Student: The target is the cyanobacterial heterocyst frequency control protein PatD: MVLESQQQIYLTFQQSLQSFQAVYMTDRTSKLAIQPAFQTLRQIFQQQILTLDLDSLDPIEAAKVQSYHTEMNRQLRLMGMDTLFIQTAKQSTIANQRWEQVNDRLNTLIQYCNILLAG

The starting binder is: SLEQAASMLEQLGEIQLGDKIDLIDRDRRNAGIIGPARARRMVRDHDEEMSRLADELIDNLVRFYNLSEDEKRELKRLKRRLEREARRATQ

Predicted starting complex, target first:
């Protein structure tokens, strides 16, 4: 779906998502640093993905890629809210529901990267 | 610290502004269907919900960072400033 020269950027972002998932979804007791780690992840997306030049793609493909970027940005915004409340939550029950949502959003984002990489 | 708490509240404000812009863009496309009065009510309801979430986060931040009453008042002032900025940005 994207140029070969752009594939490394999506792969790097996907690896960042997987690393975040491995650190925080496996051991949910490490919530003190989840919000700063999420901000780093969001910065990668904003600086590397949202800045990609899509003009070299066919207009139909460029529109599809832009659609995925828009939805990925929305998922990251919602994860940002989840991680703010996870980091500051007193009650584990409320935090567990938001952990489940974060994991679902991570899986969705990883899947979008697979779709974008598949060409 | 208050600086860290303020940063987190600013991040929530940024998220909420993005959500509000998405709501308004969707509403603008639908204005001929739902009418401007209903559209204004939807935005108002969203603002009220976002204000409630911001208050909840402030309460969490006071506990999490062990903030003083003066520091809590500073966060409340920041919340109001961010809400005013969001209204201006979406006129």

Tutor: Every structure and outcome we discuss is a computational prediction, not a measurement.

Student: In the binder's first helix, L12 rests against target M81 and L84. What does L12F do?

Tutor: The variant ranks about level with the starting design, which remains the parent sequence. F12 keeps M81 but loses L84, and binder R26 comes near the like-charged target R74. There seems to be room for a ring, but no benefit.

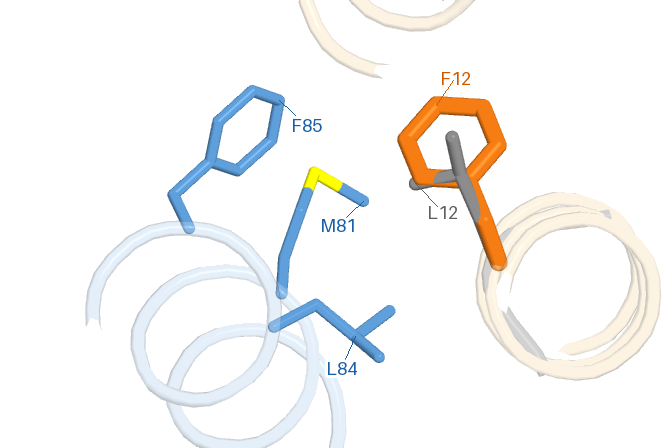
L12F beside target M81, L84 and F85, with the old side chain gray, the new one orange and target residues blue. Each close-up shows one of several predicted models, with close polar atoms joined by dashes; the discussion ignores those that don't recur across predictions.

Student: Y65, in the binder's second helix, only grazes target Q87. What about Y65D?

Tutor: It scores far below the parent sequence. D65 makes no steady contact and the binder shifts, losing the salt bridge from its E14 to target R42, while its L61 replaces F64 against target T88. The tyrosine may support the binder's own structure.

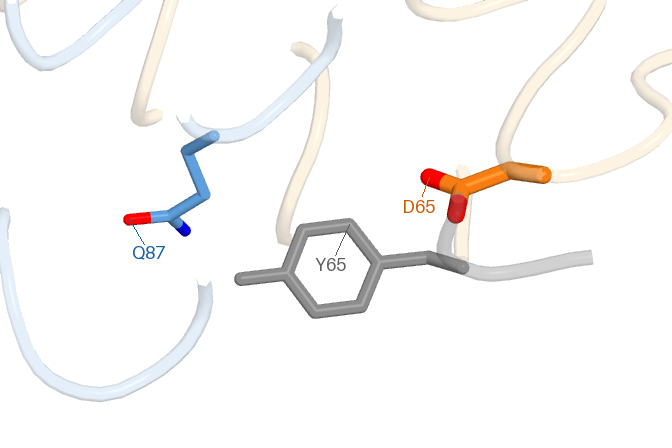
Y65D near target Q87.

Student: And Y65G, removing that side chain altogether?

Tutor: That also ranks far lower, with no reliable placement on the target. The faint contact with Q87 explains neither result, so a structural role for Y65 is plausible.

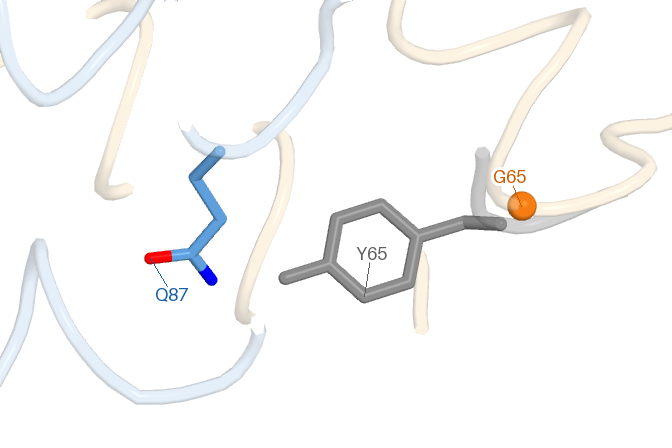
Y65G overlaid on the parent pose, near target Q87.

Student: L57, also in the second helix, packs against target F85. How does L57E fare?

Tutor: Far below the parent sequence. The prediction settles on no convincing pose, probably because a charged carboxylate is a poor partner for a nonpolar ring.

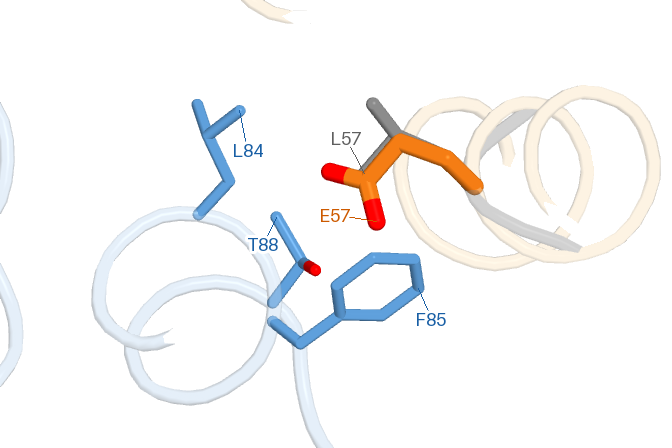
L57E overlaid on the parent pose, with target L84, F85 and T88.

Student: I15, in the binder's first helix, lies against target R77, G80 and M81. What happens with I15L?

Tutor: This variant ranks higher and becomes the parent sequence. L15 touches the same three residues, so the contacts alone don't explain the gain. Leucine branches farther from the backbone and favors helices more, which may let it settle better over the tiny G80.

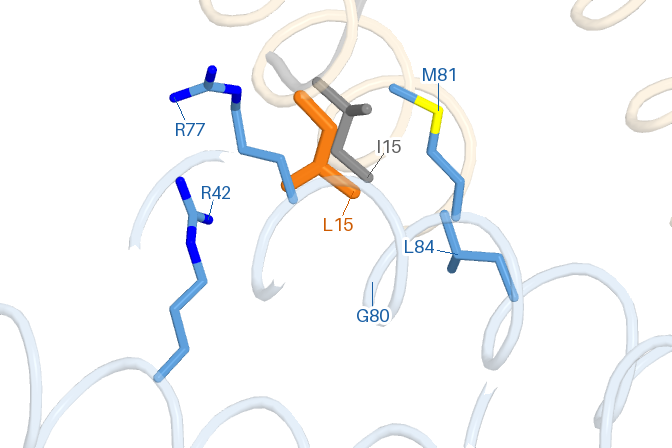
I15L among target R42, R77, G80, M81 and L84.

Student: Binder L57 sits on target F85, and binder F64 on target T88. Suppose we combine L57A and F64K?

Tutor: The pair scores far below the parent sequence, and its position on the target is uncertain. Two large hydrophobic side chains go at once, which probably strips away packing, though neither replacement can be blamed alone.

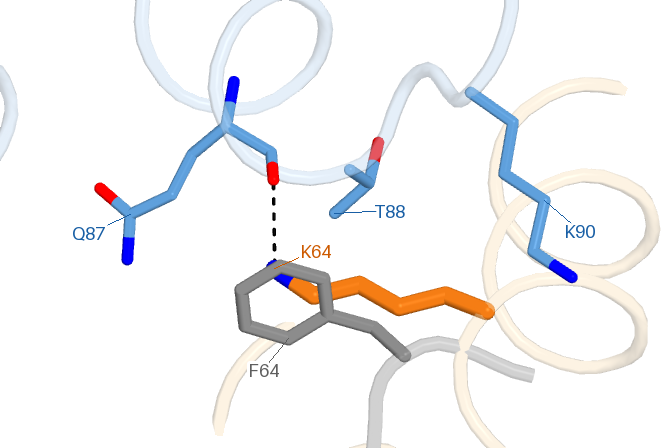
F64K with target Q87, T88 and K90.

Student: What about L12Y with G18E? L12 contacts target M81 and L84, while G18 hardly reaches target R77.

Tutor: Together they rank much lower. Y12 retains only M81, and E18 forms a salt bridge with target R42 while binder E14 loses its own. The new bridge may merely displace the old, or the tyrosine hydroxyl may suit the nonpolar patch poorly; this variant cannot separate the two.

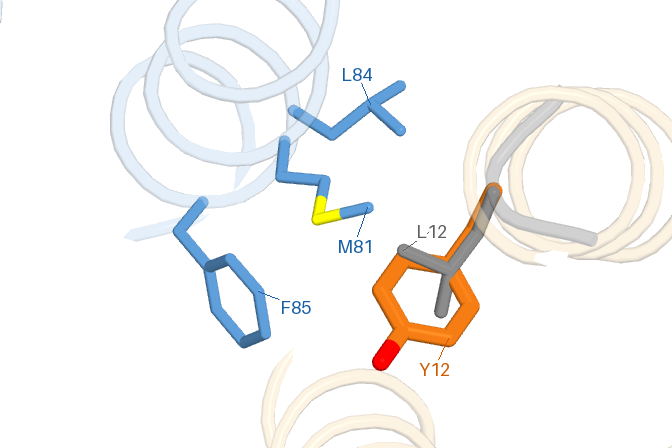
L12Y beside target M81, L84 and F85.

Student: In the first helix, Q16 brushes target M81 and D22 forms a salt bridge with target R77. What do Q16I and D22Q do together?

Tutor: They score above the parent sequence, and both are carried forward. I16 still only brushes M81, whereas Q22 hydrogen-bonds to R77 and packs against target T70 and R74. Glutamine's longer reach may help, but the credit belongs to the pair.

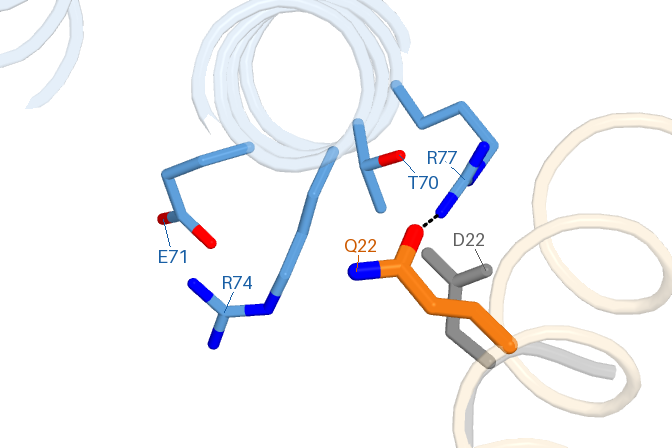
D22Q with target T70, E71, R74 and R77.

Student: L57I keeps a hydrophobic side chain where leucine meets target F85. How does that rank?

Tutor: Far lower, and no dependable pose emerges. Isoleucine has leucine's size but branches next to the backbone, so shape appears to matter here as well as hydrophobicity.

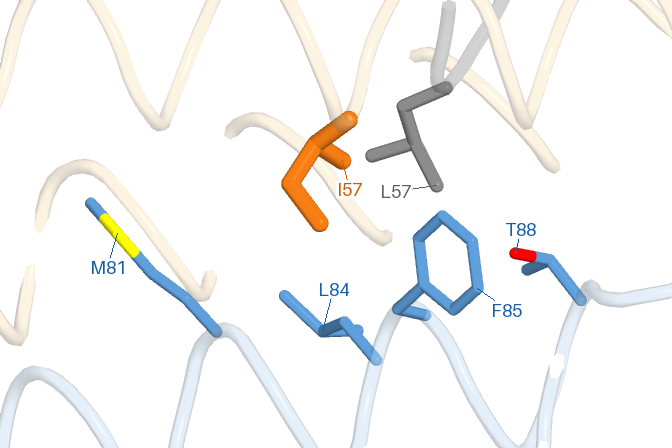
L57I with target M81, L84, F85 and T88.

Student: One helical turn away, binder L53 also packs on target F85. What about L53S?

Tutor: The variant scores below the parent sequence, though less severely than the replacements at 57. S53 scarcely touches F85, and a small polar side chain presumably leaves the ring less well covered.

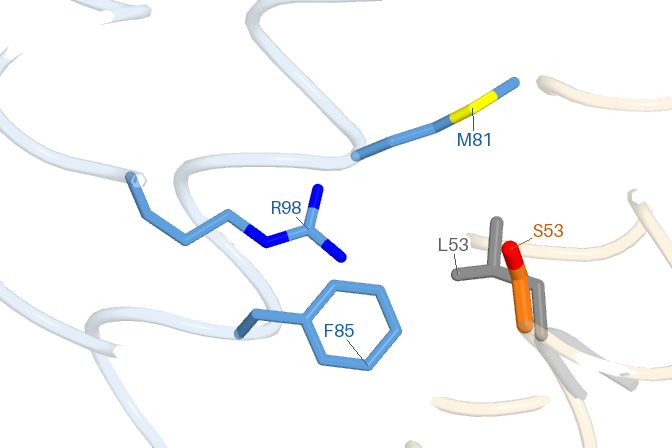
L53S with target M81, F85 and R98.

Student: L15 touches target R77, G80 and M81. What if L15I restores isoleucine in the current parent sequence?

Tutor: It ranks far lower. I15 reaches the same three residues; binder L53 gains contact with M81, and binder Q11 loses its hydrogen bond to target Q35. Leucine is thus preferred in both backgrounds, probably for its shape.

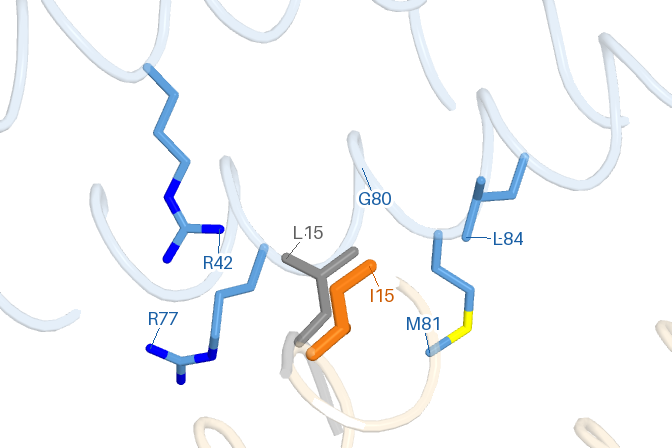
L15I among target R42, R77, G80, M81 and L84.

Student: N60, in the binder's second helix, hydrogen-bonds to target T88. How does N60T do?

Tutor: It falls far below the parent sequence, without a trustworthy pose. Threonine can form hydrogen bonds too, but it may be too short to reproduce this one, and its branching could fit the helix poorly.

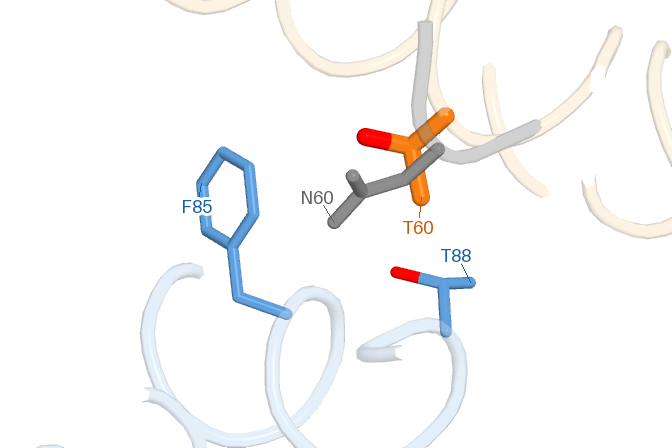
N60T with target F85 and T88.

Student: And L57V, at the leucine that packs against target F85?

Tutor: That scores far below as well. V57 still touches F85, but binder L53 no longer does, and binder Q11 loses its bond to target Q35. New contacts, from binder I16 and M50 to target M81 and from binder Q22 to the target T70 backbone, don't compensate. Like isoleucine, valine branches early, which may upset the fit around F85.

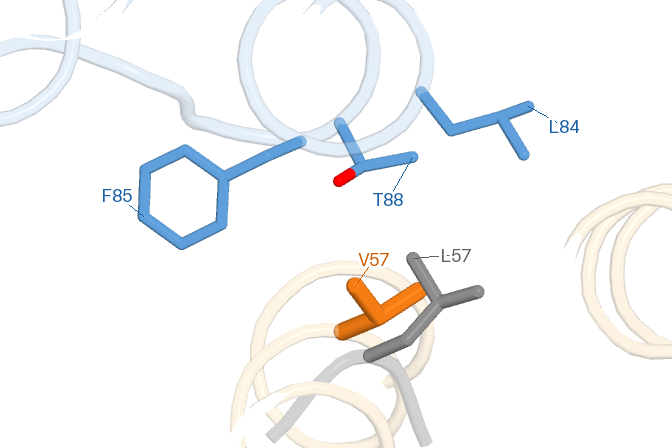
L57V with target L84, F85 and T88.

Student: Binder F64 rests on target T88. What does F64Y change?

Tutor: The ranking hardly moves, so the parent sequence stays. Y64 packs against target Q87 as well as T88. The preserved ring probably does the same job, with room for the hydroxyl.

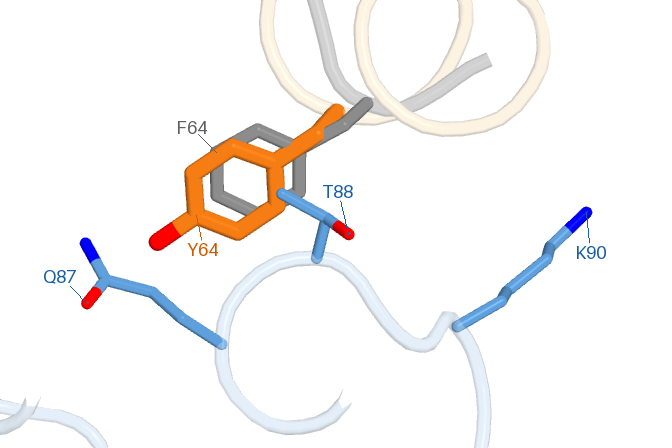
F64Y with target Q87, T88 and K90.

Student: Binder Q11 hydrogen-bonds to target Q35 and Q39, and L15 packs on target R77, G80 and M81. What about Q11L with L15Q?

Tutor: This variant ranks much lower. L11 touches target L84 in place of those bonds, Q15 keeps only M81, and binder N60 adds packing on target T88. Lost hydrogen bonds, a polar group at a hydrophobic site, or both could be responsible.

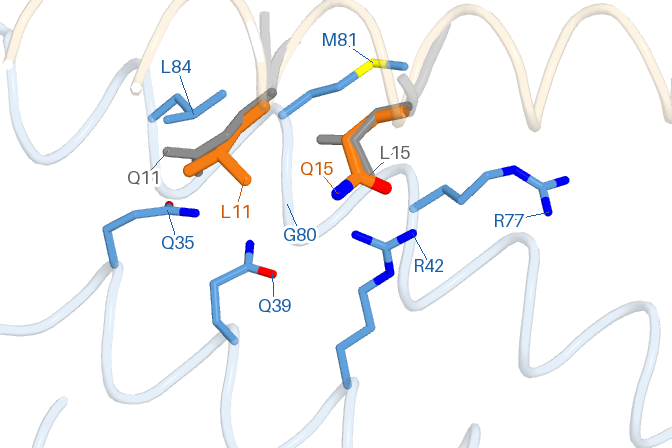
Q11L and L15Q with target Q35, Q39, R42, R77, G80, M81 and L84.

Student: How about L15R with L57P, replacing the leucine over target R77, G80 and M81 and the one on target F85?

Tutor: They score far below the parent sequence, and the binder finds no clear placement. Arginine would bring positive charge near R77, and proline tends to break helices, so either might be enough.

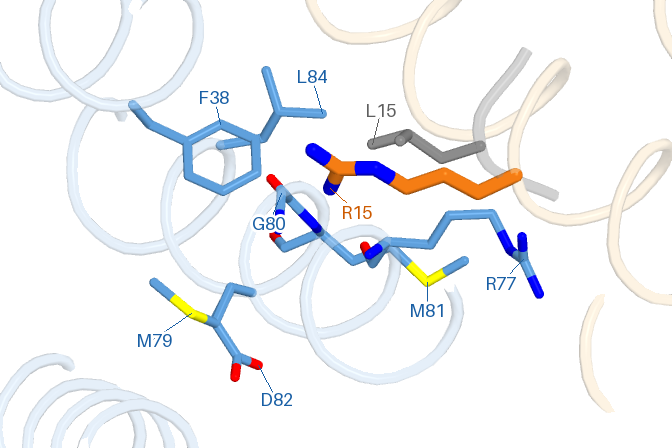
L15R overlaid on the parent pose, with target F38, R77, M79, G80, M81, D82 and L84.

Student: Binder Q22 contacts target T70, R74 and R77, while L57 contacts target F85. What comes of Q22F with L57E?

Tutor: A far lower rank, again with an unresolved pose. Phenylalanine cannot make glutamine's side-chain hydrogen bond, but L57E alone already scores far below its parent sequence, so we learn little about Q22F.

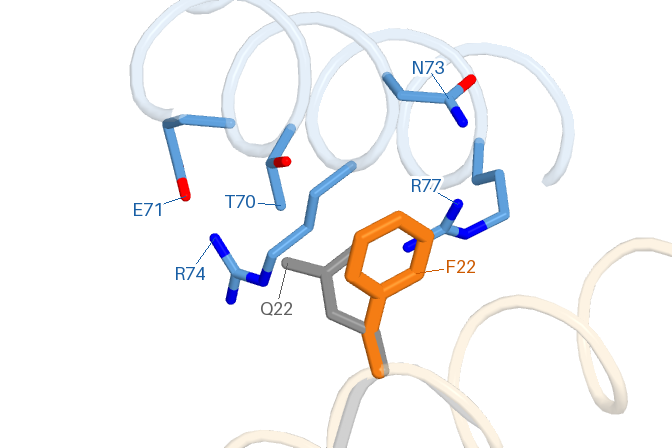
Q22F overlaid on the parent pose, with target T70, E71, N73, R74 and R77.

Student: Binder D19 starts out in a salt bridge with target R77, but now only skims R74, R77 and M81. What about D19N?

Tutor: It ranks higher and becomes the parent sequence. N19 packs against R74 and R77 and hydrogen-bonds to R77. Binder Q22 gains a bond to the target T70 backbone, while binder Q11 loses the one to target Q35. The neutral amide seems to fit these arginines better than a charge that is no longer well paired.

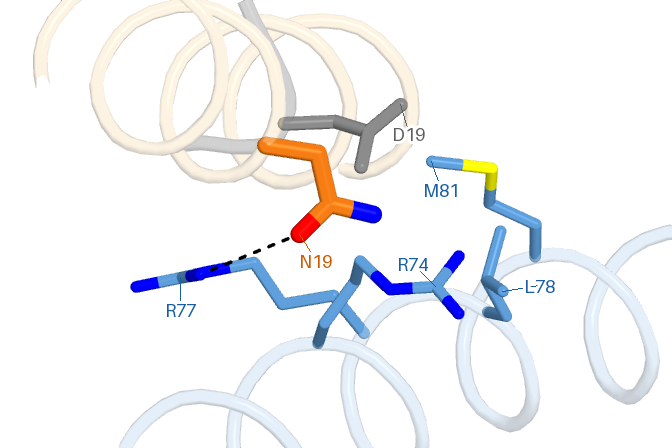
D19N with target R74, R77, L78 and M81.

Student: And L12M, where leucine touches target M81 and L84?

Tutor: It scores about the same, and leucine is retained. M12 keeps both contacts and reaches target F85 too. As with phenylalanine, the site appears to accept another hydrophobic shape without rewarding it.

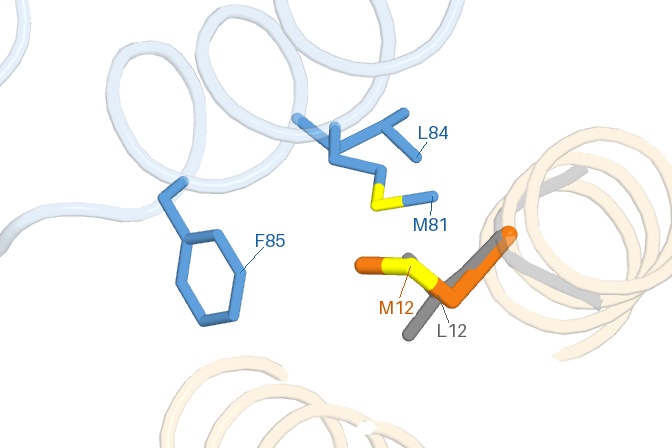
L12M beside target M81, L84 and F85.

Student: Which design is best overall?

Tutor: The one carrying I15L, Q16I, D19N and D22Q, which ranks far above the start and has a confidently predicted interface: SLEQAASMLEQLGELILGNKIQLIDRDRRNAGIIGPARARRMVRDHDEEMSRLADELIDNLVRFYNLSEDEKRELKRLKRRLEREARRATQ

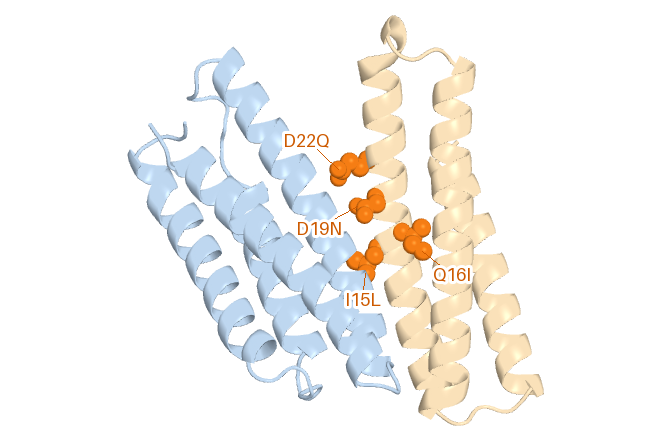
The whole final complex, with the target pale blue, the binder pale orange and side chains that differ from the start as orange spheres.

Student: So what does this target want from a binder?

Tutor: The predictions favor two helices covering the target's hydrophobic M81, L84 and F85. Leucine is preferred at binder positions 15, over target G80 and M81, and 57, on target F85, supported by binder L53. Binder position 12 also accepts phenylalanine or methionine. Around target T88, the favored design has M8, a hydrogen-bonding N60 and an aromatic ring at 64.

On the polar side, it keeps binder E14 paired with target R42 and offers neutral amides at 19 and 22 to target R77, although Q22's benefit is seen only together with I16.

The predictions argue against isoleucine at 15; isoleucine, valine or glutamate at 57; serine at 53; and threonine at 60. They also favor keeping binder Y65, even though it makes so little contact with the target.